Researcher: A tyrosine sits among glutamates on a helix of bacterial gamma-glutamylcyclotransferase, the target of this antibody Fv.

The target sequence is: MITKLQPHQVFVYGANLAGRHGAGAAKQAMQWGAVYGRDGLSGQTYGICTKDAQIRTLPLHRIQEHVSEFLYESEERPQLEFLVTRIGCGLAGYTDEQIAPMFRHASANVKLPELWVKLLSAQQK

The starting antibody is: VH: QVQLVQSGAEVKKPGASVKVSCKASGYTFTDHYINWVRQAPGQGLEWIGVIDPEDDETWLDQKFKDRVTITVDKSTSTAYMELSSLRSEDTAVYYCARMSRSVSLIAYWGQGTLVTVSS VL: EIVLTQSPATLSLSPGERATLSCRASESDSYLGYLLLNWFQQKPGQPPKLLIHAAKRLQSGVPSRFSGSGSGTDFTLTISSLEPEDFAVYFCQQGDRRTSTFGGGTKVEIK

The two are predicted to dock like this:
Amino acid sequence: MITKLQPHQVFVYGANLAGRHGAGAAKQAMQWGAVYGRDGLSGQTYGICTKDAQIRTLPLHRIQEHVSEFLYESEERPQLEFLVTRIGCGLAGYTDEQIAPMFRHASANVKLPELWVKLLSAQQK
Amino acid sequence: QVQLVQSGAEVKKPGASVKVSCKASGYTFTDHYINWVRQAPGQGLEWIGVIDPEDDETWLDQKFKDRVTITVDKSTSTAYMELSSLRSEDTAVYYCARMSRSVSLIAYWGQGTLVTVSS
Amino acid sequence: EIVLTQSPATLSLSPGERATLSCRASESDSYLGYLLLNWFQQKPGQPPKLLIHAAKRLQSGVPSRFSGSGSGTDFTLTISSLEPEDFAVYFCQQGDRRTSTFGGGTKVEIK
């Protein structure tokens, strides 16, 4: 569990399309600069949307679109370190096996959950 | 500012070879792939291939596999595409373009190099 | 290998009209795949310019009259009200890790 951030670190959490940060990792992100009405980069946080504006879980292809945006933005900011939580696997209800593959080409500055690193290593071709 | 600057236009005869250069600046050269894409007059975009500047690994479209060599010079941050055994249908504008490693996005393009093949 | 088919080949419209451009992929994105459909604009004598990435994400500096939609195999670029500078050729593009595929293009021309 992530409890403190160094100045170059960014907390990456699951968000919704309305930017309401009331539960789970999104609520935790408020302490590091997440802002109501906002996903993406804010302060030392990055919100990846996993739910719609009515807090209903997005289909996997929609989550993949948001993960892709995150991967591109993180690749462009190599001076930052992105600490990814198990987005989509808590309140959104997907398994680690369903979400982790979306991150298989993440840049070196993206730090994935240990379980996801193990899953991706077992699946590599 | 990410920039890709290509060598100038070339006129070649059938059977010759051409080597187009693409100098990259504004980023760490080995952090992203370099693609080559061509466009014949009035036609669409045709992917030729890509190189990973970190380890020189290349992937080429099957159509070009026997005639194209893609290389890099890390010391000058420059990519090269050489096309041999030129034919009139190889007349095109040749582009280099930077592609992200994470999501294969092509956001930055060179200005293009016109290669004209005529007898 | 994925083939991208764009339609129509030519779209003849007047300024102020709505343009709808279609791109169809021969295969859907795999469950774990990276089908990242992107849209480019190209004007004569210029390289392609990225407009939309990840199907729906508008690039910085691109006017809000441009939007992308669709998923799976069917994707659409919409220009809500054509401006004079929007008369150009539009390409869809998809990459899979190291490779890239382009659609044949749709020319939006003045009627």

Modeller: That tyrosine is Y72. Antibody residues carry HC or LC for heavy or light chain, numbered sequentially along each, and unprefixed residues are the target's. Every structure and binding change here is a computational prediction, not an observation.

Researcher: What does LC K56->S do in CDR-L2?

Modeller: It is predicted to stabilize the complex and enters the baseline, our best design so far. Lysine forms a salt bridge with E65 but lies near the positive R62. Serine hydrogen-bonds to E65, probably escaping that repulsion, while LC A54 and LC R57 gain packing on E65, and LC H53 on E69.

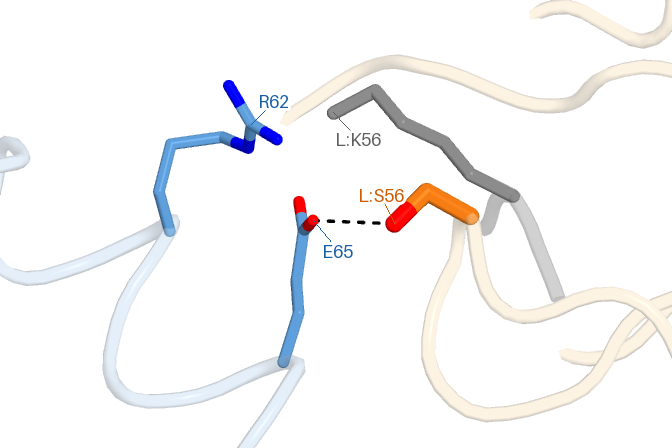
LC K56->S beside R62 and E65, with the old side chain gray, the new one orange and target residues blue. In every panel, a dashed line is a polar contact in that particular model; a bond that most other predictions lack is treated as absent in the text.

Researcher: And HC H32->Y in CDR-H1, with HC S104->A in CDR-H3?

Modeller: Predicted binding is stronger, so both are kept. Histidine only packs on E75, whereas the longer tyrosine also hydrogen-bonds to its backbone and to E76. HC 104 makes no lasting contact either way. The new bonds are a plausible cause, but neither replacement appears alone.

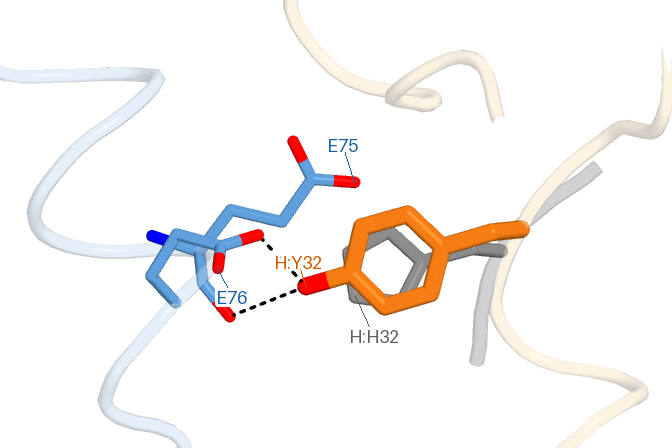
HC H32->Y with E75 and E76.

Researcher: What about LC L32->I in CDR-L1 and LC R97->E in CDR-L3?

Modeller: The pair is predicted to be neutral, and the baseline stands. Isoleucine trades a glancing contact with H105 for packing on Q64, while glutamate loses the arginine's packing on H105. These may cancel, or both matter little.

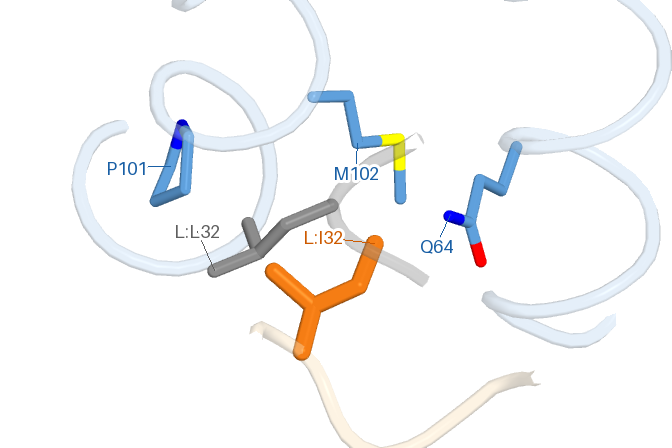
LC L32->I with Q64, P101 and M102, the old binder overlaid on the new pose.

Researcher: How does HC S100->I fare in CDR-H3?

Modeller: Computed binding goes down sharply. Serine packs on Y72, and isoleucine reaches E75 and E76 as well. Despite gains elsewhere, HC V103 loses Y72 and HC S102 loses its packing on L71. The branched side chain seems to push its loop neighbors off the helix.

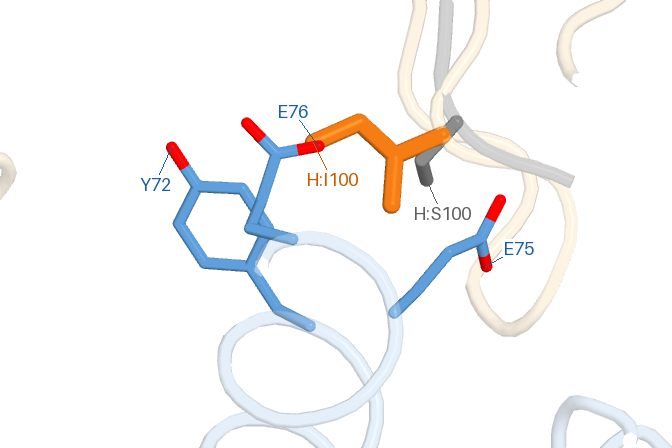
HC S100->I with Y72, E75 and E76.

Researcher: Take HC L105->Y in CDR-H3, with LC Y31->I in CDR-L1.

Modeller: Together they are predicted to be deleterious. HC 105 packs on Y72 either way. LC 31 gives up Q64 and M102 and merely grazes P101 and R104. LC Y34 gains contacts, but LC H53 leaves E69. Either replacement could be responsible.

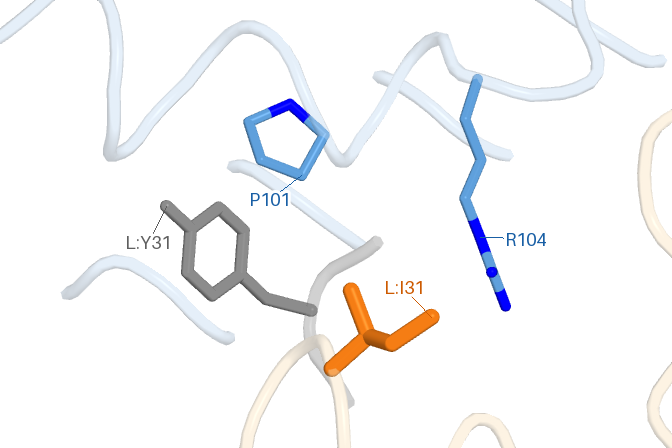
LC Y31->I with P101 and R104, the old binder overlaid on the new pose.

Researcher: What happens with HC S102->E in CDR-H3 and LC S30->G in CDR-L1?

Modeller: Predicted binding is much weaker. The HC serine hydrogen-bonds to the L71 backbone and to E75. Glutamate keeps the backbone bond to E75 but loses L71 and brings like charges together, and HC V103 slips off S68. Repulsion is a likely contributor, although glycine at LC 30, which has no stable contact, could loosen its own loop.

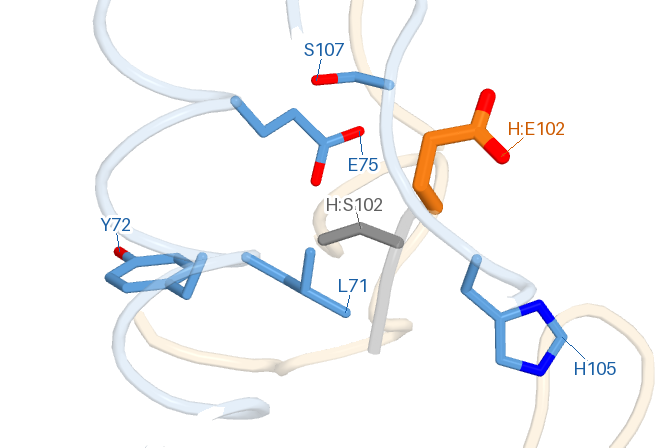
HC S102->E with L71, Y72, E75, H105 and S107.

Researcher: And HC Y108->G in CDR-H3, with LC L32->F?

Modeller: Computed binding is essentially unchanged. Glycine removes faint contacts with Y72 and E76, while phenylalanine packs on P101 instead of brushing H105. Both positions look peripheral.

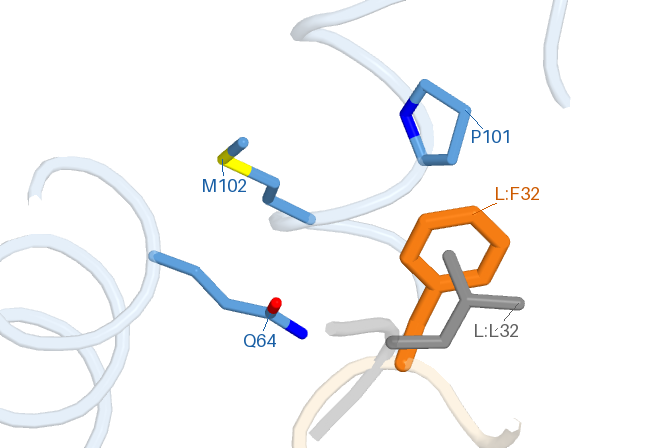
LC L32->F with Q64, P101 and M102.

Researcher: What does LC Y34->H do in CDR-L1?

Modeller: It is predicted to be neutral. Tyrosine has no persistent contact and histidine only skims H61 and Q64, so little is at stake. The baseline still dates from round two.

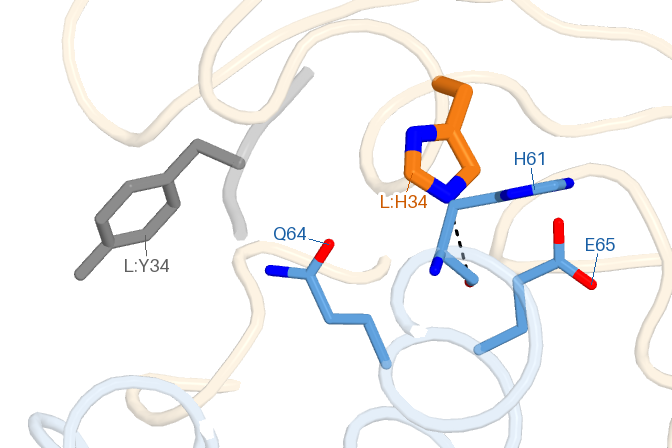
LC Y34->H with H61, Q64 and E65, the old binder overlaid on the new pose.

Researcher: How about HC I106->L in CDR-H3 and LC Q59->H in CDR-L2?

Modeller: Computed binding goes up, and both join the baseline. HC 106 has no lasting target contact, and LC 59 only brushes Y72, before and after. The contacts do not explain this gain.

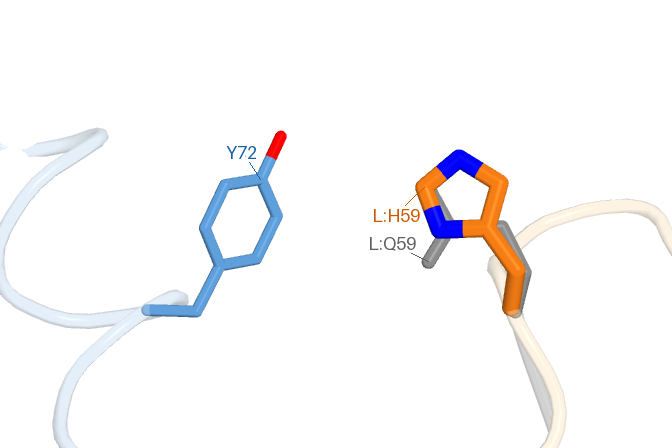
LC Q59->H near Y72.

Researcher: Suppose LC Y34->H comes with LC R57->H in CDR-L2?

Modeller: That is predicted to destabilize the complex. LC H34 just grazes Q64. LC H57 hydrogen-bonds to E69 and the E65 backbone, but, being mostly uncharged, lacks arginine's salt bridge with E69. Since LC Y34->H alone is predicted to be neutral on the earlier baseline, the lost charge is the likelier cause.

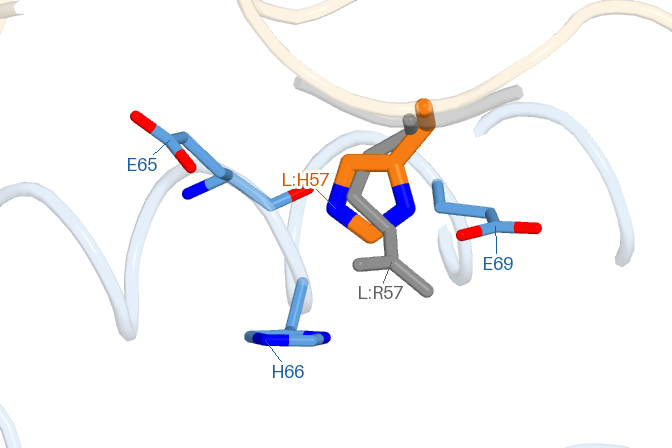
LC R57->H with E65, H66 and E69.

Researcher: What of HC Y32->N, with HC A107->Y in CDR-H3?

Modeller: Predicted binding is weaker. The shorter asparagine hardly reaches E75 and loses the hydrogen bonds to it and E76, while HC Y107 packs on Y72, which alanine only brushes. This fits a need for reach at HC 32, though crowding at HC 107 remains possible.

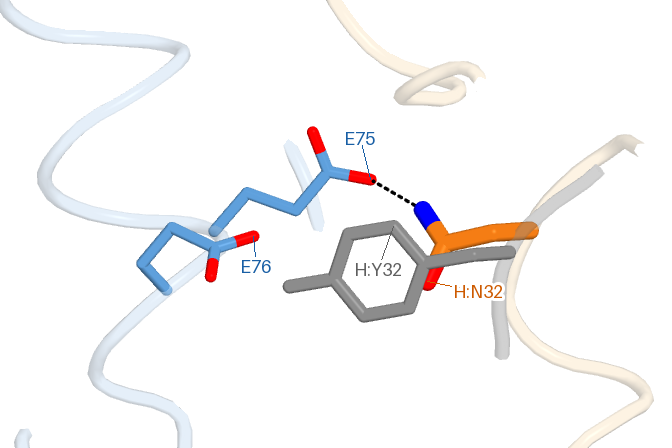
HC Y32->N with E75 and E76.

Researcher: And HC V103->R in CDR-H3?

Modeller: It is predicted to be strongly deleterious. Valine nestles against S68, L71 and Y72. The variant has no reliable pose, so its contacts are unknown, but a long, charged side chain probably fits that largely nonpolar patch poorly, even with glutamates nearby.

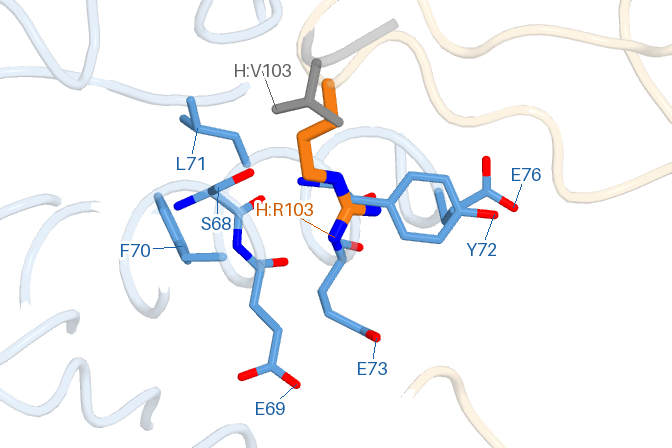
HC V103->R overlaid on the earlier design's pose, with S68, L71, Y72 and their neighbors.

Researcher: What does LC H53->Y do in the framework?

Modeller: Predicted binding stays about level, so the baseline holds. Tyrosine keeps the packing on E69 and adds Y72, but LC A54 loses E65, perhaps an even trade.

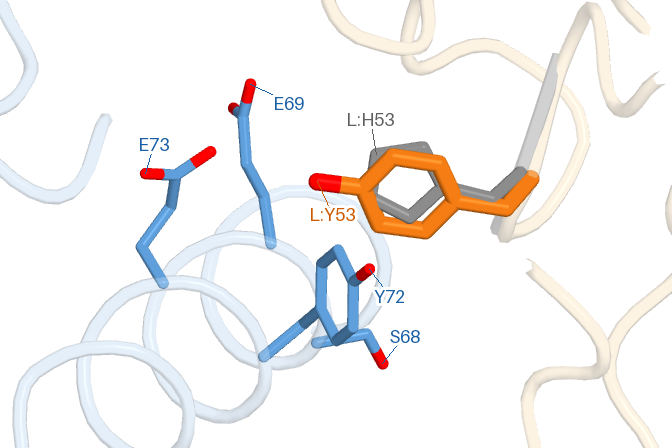
LC H53->Y with S68, E69, Y72 and E73.

Researcher: Consider HC S100->W, with LC L35->F in CDR-L1.

Modeller: They are predicted to destabilize the complex greatly. Tryptophan extends beyond Y72 to pack on E75 and E76 and hydrogen-bond to E76, but HC Y32 loses its packing on E75, and LC R57 on E69. LC 35 makes no stable contact either way. Crowding at HC 100 would match the isoleucine result.

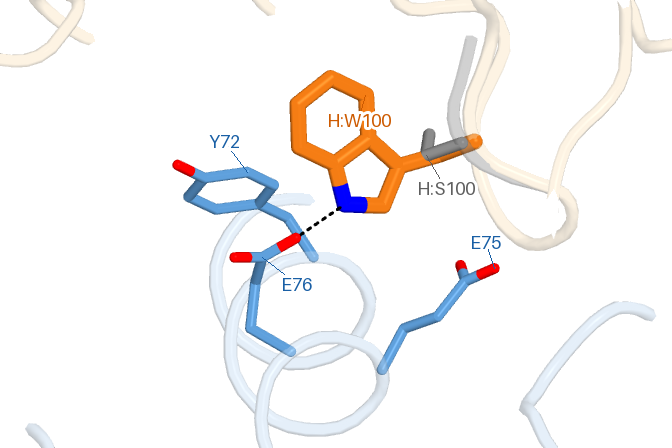
HC S100->W with Y72, E75 and E76.

Researcher: And LC L58->I in CDR-L2?

Modeller: Computed binding hardly moves. Both isomers only skim E69, so their shape probably matters little.

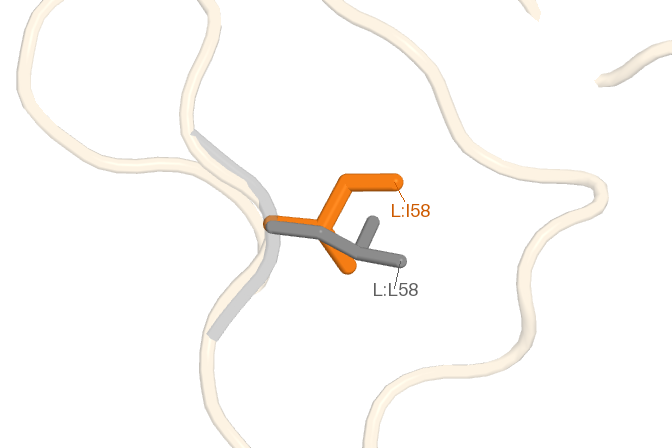
LC L58->I, with no target residue close enough to draw.

Researcher: What about HC S100->R, with LC S100->T in CDR-L3?

Modeller: Predicted binding is far weaker. The HC serine rests on Y72 and the LC serine has no lasting contact, but the variant's pose is too uncertain to compare. Arginine's bulk may outweigh any attraction to E75 and E76, though the threonine's share is unknown.

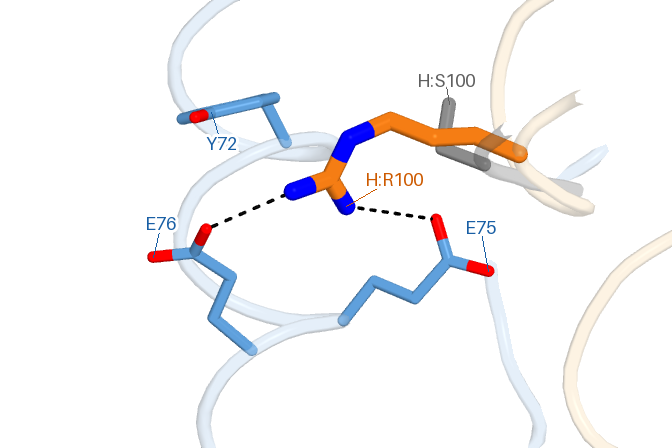
HC S100->R with Y72, E75 and E76.

Researcher: How does HC S100->V fare with LC Y34->L?

Modeller: Computed binding goes down steeply. Valine adds packing on E75, LC L34 picks up Q64, and LC D29 gains a salt bridge with R104. Yet HC V103 loses Y72, and HC Y32 its bond to E76. The resemblance to isoleucine suggests even valine is too bulky, though the LC replacement may contribute.

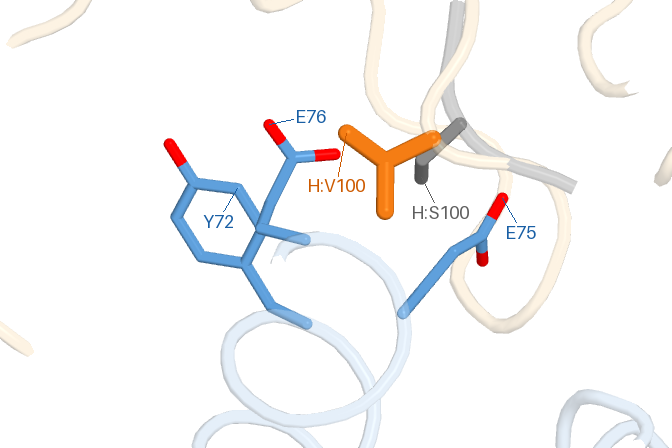
HC S100->V with Y72, E75 and E76.

Researcher: Which design is best overall?

Modeller: The baseline from round nine, carrying HC H32->Y, HC S104->A, HC I106->L, LC K56->S and LC Q59->H. Its predicted binding is much stronger than the starting antibody's, and its interface is modelled with confidence.

Its sequence is: VH: QVQLVQSGAEVKKPGASVKVSCKASGYTFTDYYINWVRQAPGQGLEWIGVIDPEDDETWLDQKFKDRVTITVDKSTSTAYMELSSLRSEDTAVYYCARMSRSVALLAYWGQGTLVTVSS VL: EIVLTQSPATLSLSPGERATLSCRASESDSYLGYLLLNWFQQKPGQPPKLLIHAASRLHSGVPSRFSGSGSGTDFTLTISSLEPEDFAVYFCQQGDRRTSTFGGGTKVEIK

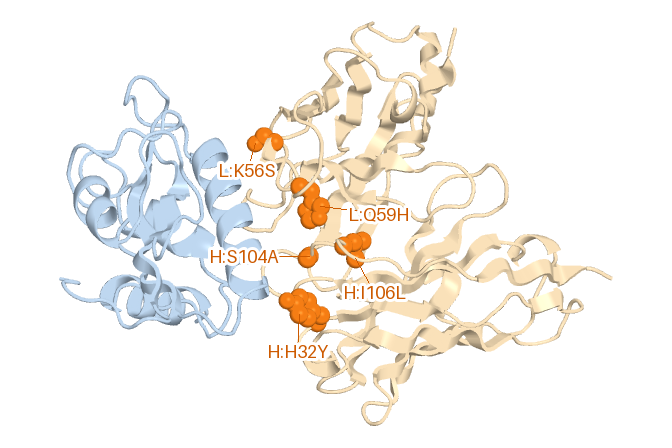
The final complex, with the target pale blue, the binder pale orange and side chains that differ from the start as orange spheres.

Researcher: So what does this target want from a binder?

Modeller: The predictions favor a close fit around Y72, with small serine at HC 100, compact nonpolar valine at HC 103 and leucine alongside at HC 105. The surrounding glutamates suit hydrogen-bond donors and well-placed positive charges: HC Y32 reaching E75 and E76, HC S102 bonding to E75, HC R98 pairing with E76, and LC R57 with E69. At LC 56, where E65 lies beside R62, uncharged serine is preferred to lysine.

The predictions argue against bulk at HC 100, arginine at HC 103 and, less directly, an acid at HC 102 or shorter side chains at HC 32 and LC 57. Extra contacts at the rim seem to offer little, especially when they cost the packing on L71 and Y72.